Interviewer: The target is the bacterial small ribosomal subunit protein uS8.

Target sequence: MLTDPIADMLTRIRNAHLALHKEVSVPRSKMKEALAAILKEEGYITDFKMEESSIVIELKYFKGKPVISGLKRISKSGRRVYVGSTDIPRVQNGLGICILSTSSGVLEGTNARSKNVGGELLCEIW

Starting binder: PDYKEAYDELREALAELFKKKSGKEAEKVAKEVRKKYLKYLGEPSEAYEELKEELLRIIREAMQ

Backbone model:
Amino acid sequence: MLTDPIADMLTRIRNAHLALHKEVSVPRSKMKEALAAILKEEGYITDFKMEESSIVIELKYFKGKPVISGLKRISKSGRRVYVGSTDIPRVQNGLGICILSTSSGVLEGTNARSKNVGGELLCEIW
Amino acid sequence: PDYKEAYDELREALAELFKKKSGKEAEKVAKEVRKKYLKYLGEPSEAYEELKEELLRIIREAMQ
């Protein structure tokens, strides 16, 4: 019954942050694993662990406040958004990131731009 | 806490940088600032203020 698994993941993270939980579990997929890896590499989450059917994400806080200030789903299953490499948005003047699904894999926005690839604009994080 | 104000100051300074420098140069600086901001988030409050001032200095020097 999930029509947008990425939106579900982002919503679960957002809700876990509001409840100040140390971690959140989401149903496992290769796409969600790639998203979690980028969030960890960019410093937005502490860690994540792949389990048999889920991904457990260790959330990151600073003085009781989530490091992630915002999460926005851009491309949705009912309304896809594609951008060329020159149209990749600059999130929060560079203080945030976006994540794209490209022919070269799932990439953070500045990396996609440097490789001159565009793709489906999945989400923005700041 | 004061880090919302620091975030807004950094964001505004980066907007000025992107007006004055090429996109590639500005993006390199923005990535450095973002990485440092996120890496040192959670430090004691005195270190946080020093971090903000250091990041603002990096941005302003890049605009010269």

All structures and binding outcomes here are computed predictions, not laboratory measurements.

What happens with threonine in place of Tyr7, in the binder's first helix?

Designer: By the model, the mutant is about as likely to bind, so the parent sequence stays. Tyrosine rests against the target's Leu95, which the shorter threonine only grazes. Meanwhile, binder Arg11 settles against Leu95 and binder Glu27 gains a salt bridge to target Arg90, which may offset the loss.

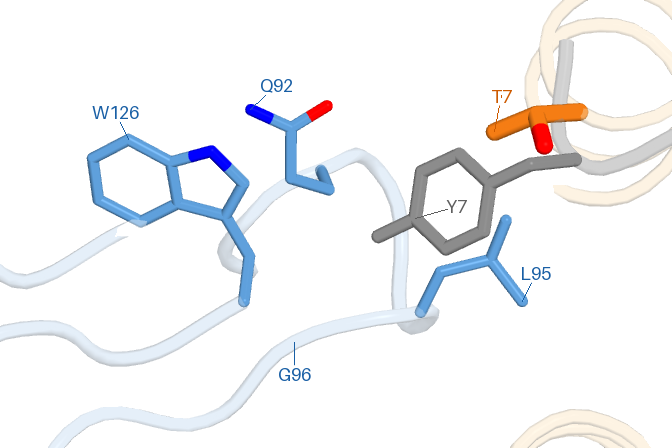
Threonine in place of Tyr7, with the old side chain gray, the new one orange, and target Gln92, Leu95, Gly96 and Trp126 blue. Each close-up shows one of several predicted models, with close polar atoms joined by dashes; some don't hold up in repeat predictions, and the text doesn't count them.

Interviewer: And glutamate in place of Arg34, in the second helix?

Designer: The model makes binding far less likely. Arginine forms a salt bridge with target Glu42, hydrogen-bonds to the backbone of target Gly94, and lies along the target's Leu95, Gly96 and Ile97. The mutant cannot be placed reliably, so its contacts are unknown. A shorter, negative side chain would presumably give up those bonds and repel Glu42.

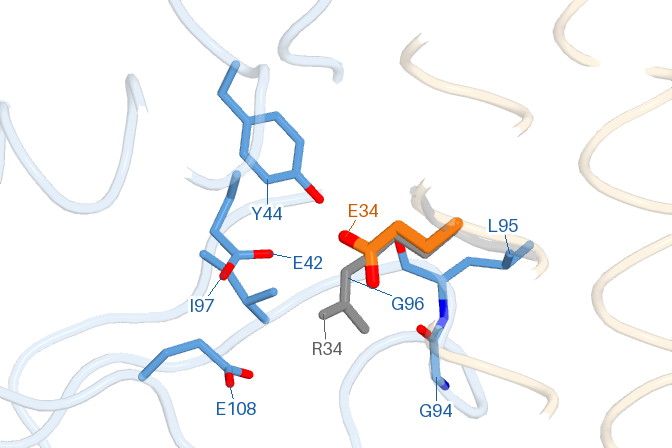
Glutamate in place of Arg34, laid onto the parent's pose, with target residues including Glu42, Gly94, Leu95 and Ile97.

Interviewer: What about histidine in place of Val33, in the same helix?

Designer: This mutant is much less likely to bind, by the model. Valine only brushes target Leu95, yet with histidine no dependable binding arrangement emerges. So faint a contact doesn't explain the drop, though a bulkier, more polar ring might disturb the binder's own packing.

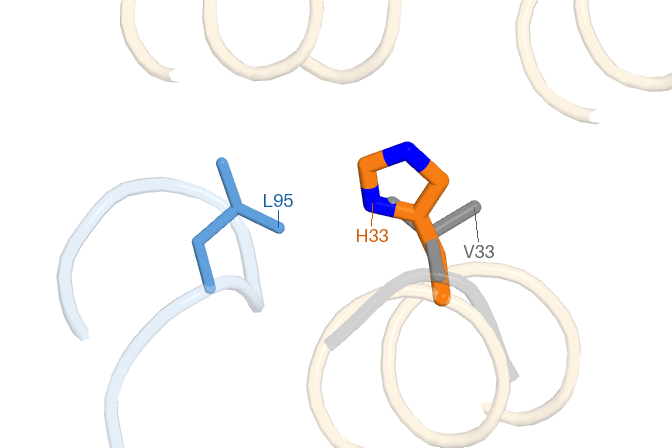
Histidine in place of Val33, with target Leu95.

Interviewer: How does histidine in place of Tyr7 fare?

Designer: The predicted chance of binding is essentially unchanged, and the swap isn't kept. Histidine retains the contact with target Leu95 and reaches target Gln92, while binder Lys35 leans against target Glu42. With threonine also tolerated, the tyrosine ring seems dispensable in this parent sequence.

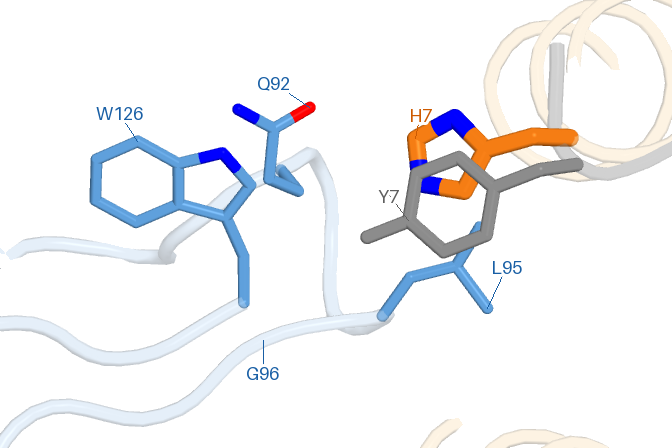
Histidine in place of Tyr7, with target Gln92, Leu95, Gly96 and Trp126.

Interviewer: What does leucine in place of Tyr48 do, in the third helix?

Designer: It makes the binder more likely to bind, by the model, and this mutant becomes the parent sequence. Neither side chain has a lasting contact with the target, but binder Tyr40 and Pro44 now both meet target Phe62. The effect looks indirect, perhaps a shift in helix packing that helps cover that aromatic ring.

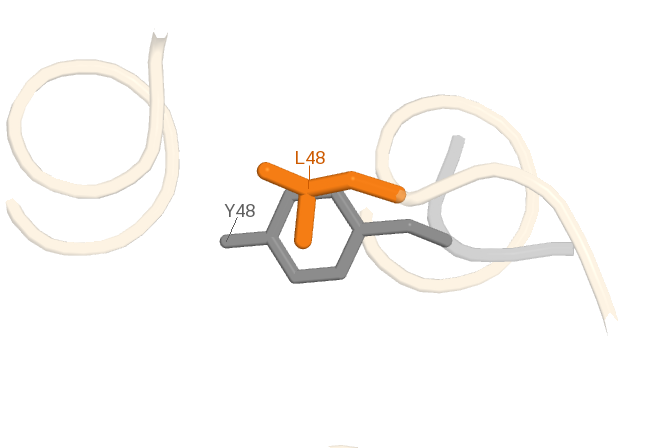
Leucine in place of Tyr48, with no target residue near enough to draw.

Interviewer: And tyrosine in place of Lys31, in the second helix?

Designer: Binding is neither more nor less likely in the model, so lysine stays. Lysine skims the target's Thr110 and Asn111, whereas tyrosine skims its Glu42. The salt bridge from binder Lys35 to Glu42 disappears, which suggests that this pairing is not essential.

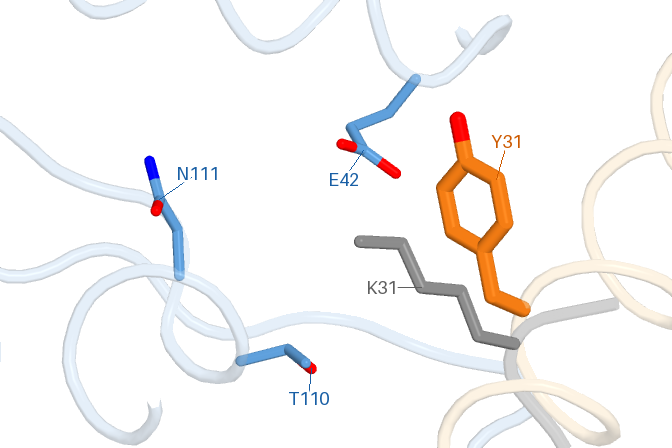
Tyrosine in place of Lys31, with target Glu42, Thr110 and Asn111.

Interviewer: What comes of lysine in place of Ala15, in the first helix?

Designer: The model finds this mutant more likely to bind, and it takes over as the parent sequence. Like alanine, lysine makes only glancing contact with target Asn93. The new interaction is elsewhere, a hydrogen bond from binder Lys31 to target Asn111. That may contribute, but the contacts don't show how the swap brings it about.

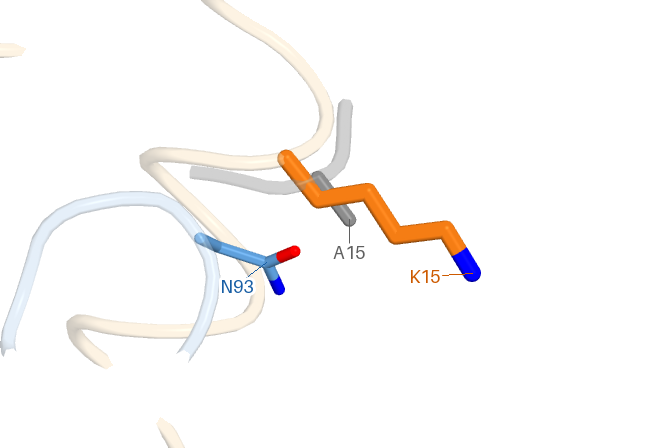
Lysine in place of Ala15, with target Asn93.

Interviewer: How about threonine in place of Tyr3, near the start of that helix?

Designer: Binding becomes more likely, by the model, and the swap joins Leu48 and Lys15 in the parent sequence. Tyrosine lies against the target's Phe62 and Lys65, while threonine keeps only Phe62. Binder Tyr7 gains contact with target Gln92, and binder Leu14 loses contact with target Asn93. A smaller side chain may let the helix sit more comfortably, though the contacts alone don't settle it.

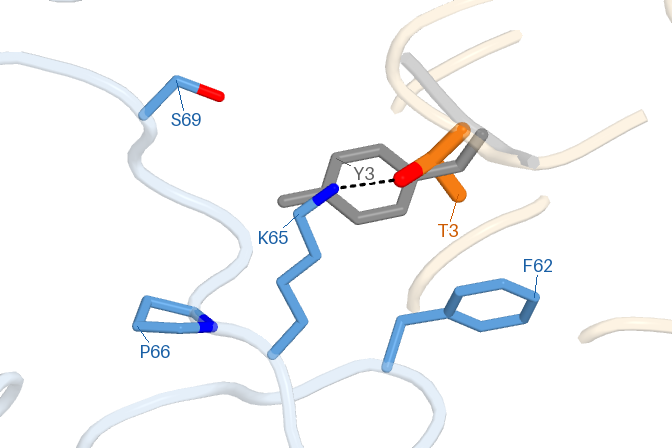
Threonine in place of Tyr3, with target Phe62, Lys65, Pro66 and Ser69.

Interviewer: What happens with phenylalanine in place of Leu41, in the second helix?

Designer: The predicted likelihood of binding falls sharply, so leucine stays. Both side chains touch the target's Phe62 and Val67. In the mutant, however, binder Thr3 and Tyr40 lose Phe62, and binder Tyr7 loses target Gln92. The larger, rigid ring probably crowds this hydrophobic patch and displaces its neighbours.

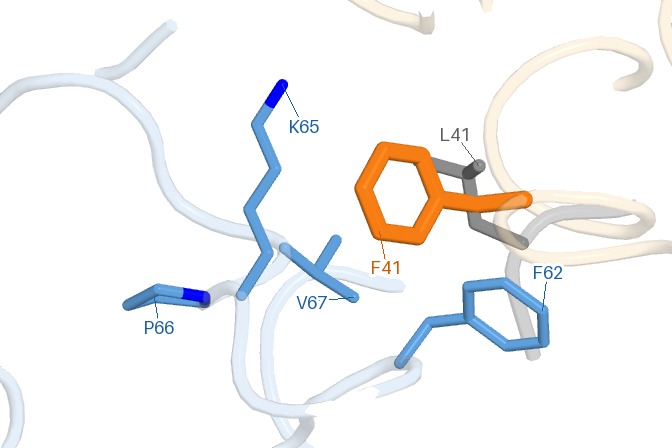
Phenylalanine in place of Leu41, with target Phe62, Lys65, Pro66 and Val67.

Interviewer: And proline in place of Ser45, in the loop after that helix?

Designer: That mutant is far less likely to bind, by the model. Serine has no stable contact with the target, and proline does reach its Phe62. But binder Tyr40 comes away from Phe62, binder Leu41 from target Val67, and binder Tyr7 from target Gln92. Proline restricts the backbone, so it may reshape the loop and shift the binder.

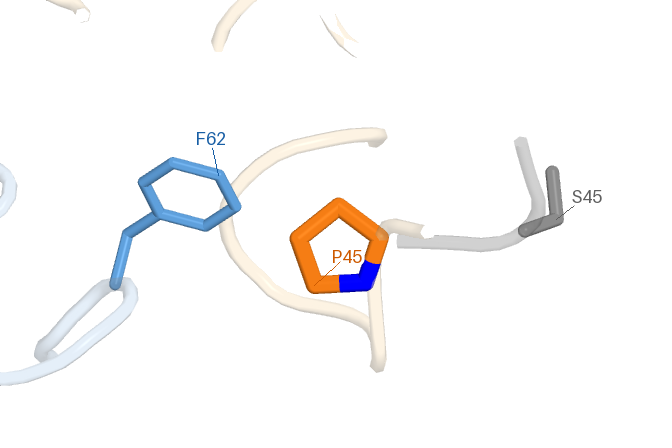
Proline in place of Ser45, with the old binder laid onto the new pose beside target Phe62.

Interviewer: What about arginine in place of Gly23, early in the second helix?

Designer: The model rates binding less likely, and glycine is retained. Glycine makes no persistent target contact. Arginine hydrogen-bonds to the backbone of target Ile88 and lies against target Arg113, but brings its positive charge close to the target's Arg90 and Arg113. Repulsion plausibly outweighs the new bond. Binder Lys35 also trades its salt bridge with target Glu42 for simple contact, and binder Pro44 leaves target Phe62.

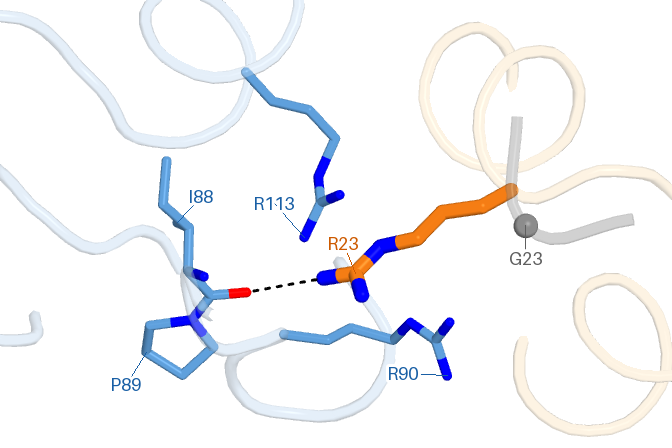
Arginine in place of Gly23, with target Ile88, Pro89, Arg90 and Arg113.

Interviewer: How does serine in place of Leu14 do, in the first helix?

Designer: It is less likely to bind, by the model. Leucine gives target Leu95 a hydrophobic partner. Serine still touches Leu95, and also meets target Asn93 and hydrogen-bonds to its backbone. Among other shifts, binder Tyr7 gains a hydrogen bond to the Leu95 backbone, binder Lys35 loses its bond to the backbone of target Glu41, and binder Pro44 loses target Phe62. The new polar bonds apparently cannot make up for leucine's nonpolar bulk.

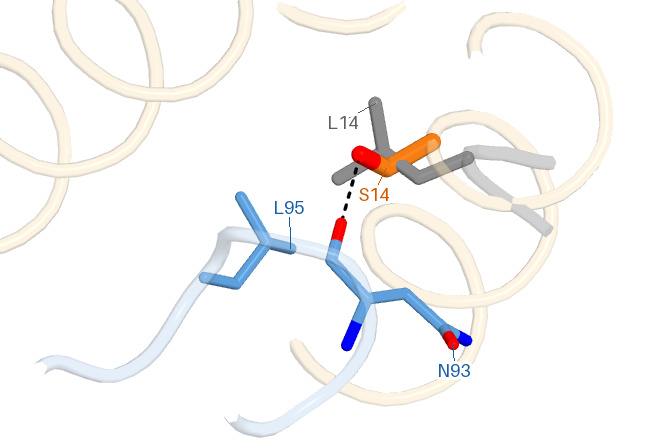
Serine in place of Leu14, with target Asn93 and Leu95.

Interviewer: And methionine in place of Pro1, at the binder's amino terminus?

Designer: The modelled chance of binding drops, so proline stays. Neither residue steadily engages the target, yet binder Lys35 loses its hydrogen bond to target Glu41, and binder Pro44 parts from target Phe62. Nothing local explains these changes.

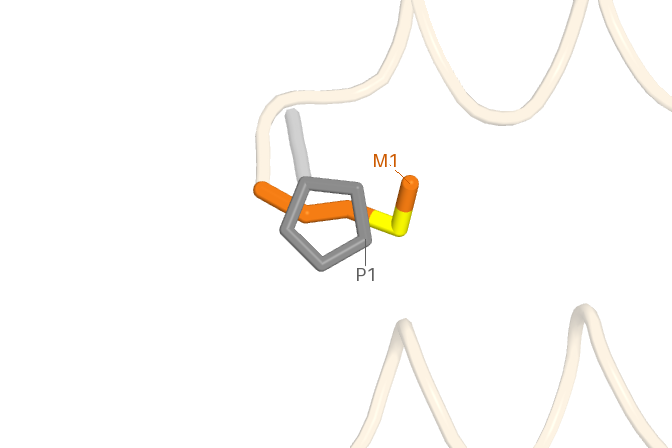
Methionine in place of Pro1, with no target residue close enough to show.

Interviewer: What does asparagine in place of Arg11 do, in the first helix?

Designer: It leaves the binder less likely to bind, by the model. Arginine stretches along the target's Gln92 and Asn93, with a hydrogen bond to the former and a backbone hydrogen bond to the latter. Asparagine keeps those bonds, adds another to Asn93 and touches target Leu95, but no longer lies against Gln92. Binder Tyr7 also loses Gln92, and binder Pro44 loses target Phe62. Arginine's reach across this target loop may matter more than extra hydrogen bonding.

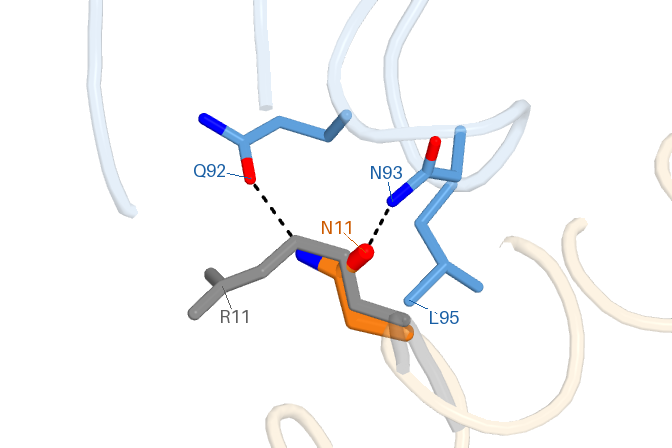
Asparagine in place of Arg11, with target Gln92, Asn93 and Leu95.

Interviewer: What about isoleucine in place of Leu38, in the second helix?

Designer: Binding is less likely in the model, so the parent sequence stands. Leucine sits against target Tyr44, and isoleucine touches the target's Gly43 and Val67 as well. The contacts don't account for the decline. Isoleucine branches next to the backbone, which may suit the helix less well.

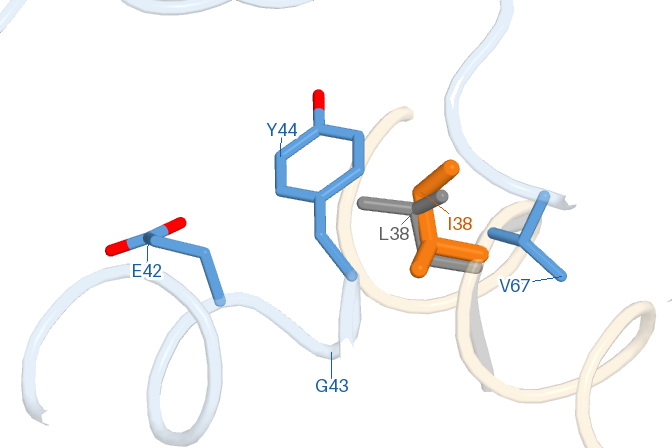
Isoleucine in place of Leu38, with target Glu42, Gly43, Tyr44 and Val67.

Interviewer: And valine in place of Leu14?

Designer: By the model, this mutant is far less likely to bind. Valine still touches target Leu95, and the surrounding shifts match those with serine, including the loss of binder Lys35's bond to target Glu41 and binder Pro44's contact with target Phe62. Both replacements are shorter than leucine, so reach seems important. Valine may fare worse because it also lacks serine's hydrogen bond to target Asn93.

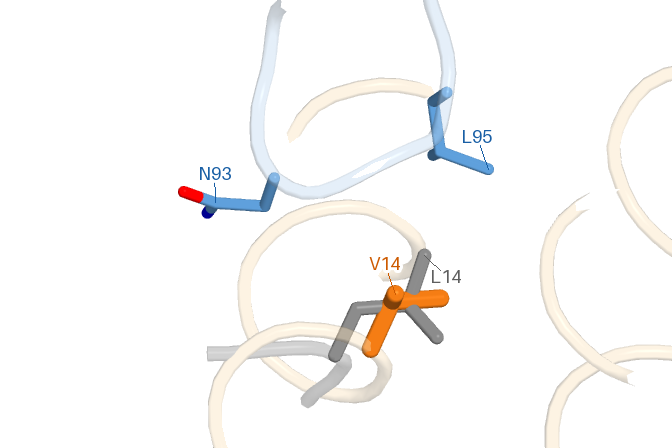
Valine in place of Leu14, with target Asn93 and Leu95.

Interviewer: Which design comes out best overall?

Designer: The one with leucine in place of Tyr48, lysine in place of Ala15 and threonine in place of Tyr3. The model finds it far more likely to bind than the starting binder, and predicts its interface with confidence.

Final sequence: PDTKEAYDELREALKELFKKKSGKEAEKVAKEVRKKYLKYLGEPSEALEELKEELLRIIREAMQ

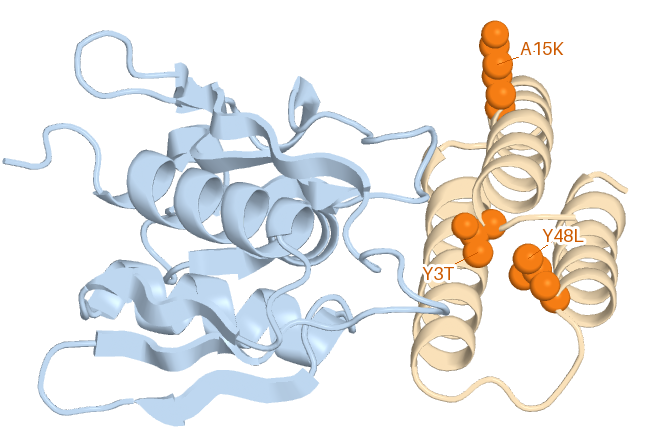
The whole final complex, with the target pale blue, the binder pale orange and the side chains that differ from the start as orange spheres.

Interviewer: What does this target want from a binder?

Designer: The predictions favor close coverage of the target's loop from Gln92 to Gly96. On the binder, that means a long arginine at 11, leucine at 14, and arginine at 34, which also pairs with target Glu42. Binder position 7 is more forgiving.

At the target's hydrophobic Tyr44, Phe62 and Val67, they favor leucines at binder positions 38 and 41, with binder Thr3, Tyr40 and Pro44 gathered around Phe62. Binder Leu48 and Lys15 appear to help indirectly. Binder Phe18 against target Arg90 and binder Glu27 paired with target Arg113 also belong to the modelled interface, though no mutant tests them.

The predictions argue against placing like charges together, whether glutamate at binder position 34 or arginine at 23. They also disfavor histidine at 33, phenylalanine at 41, isoleucine at 38, proline at 45, methionine at 1 and shorter side chains at 11 and 14, even where such swaps add contacts.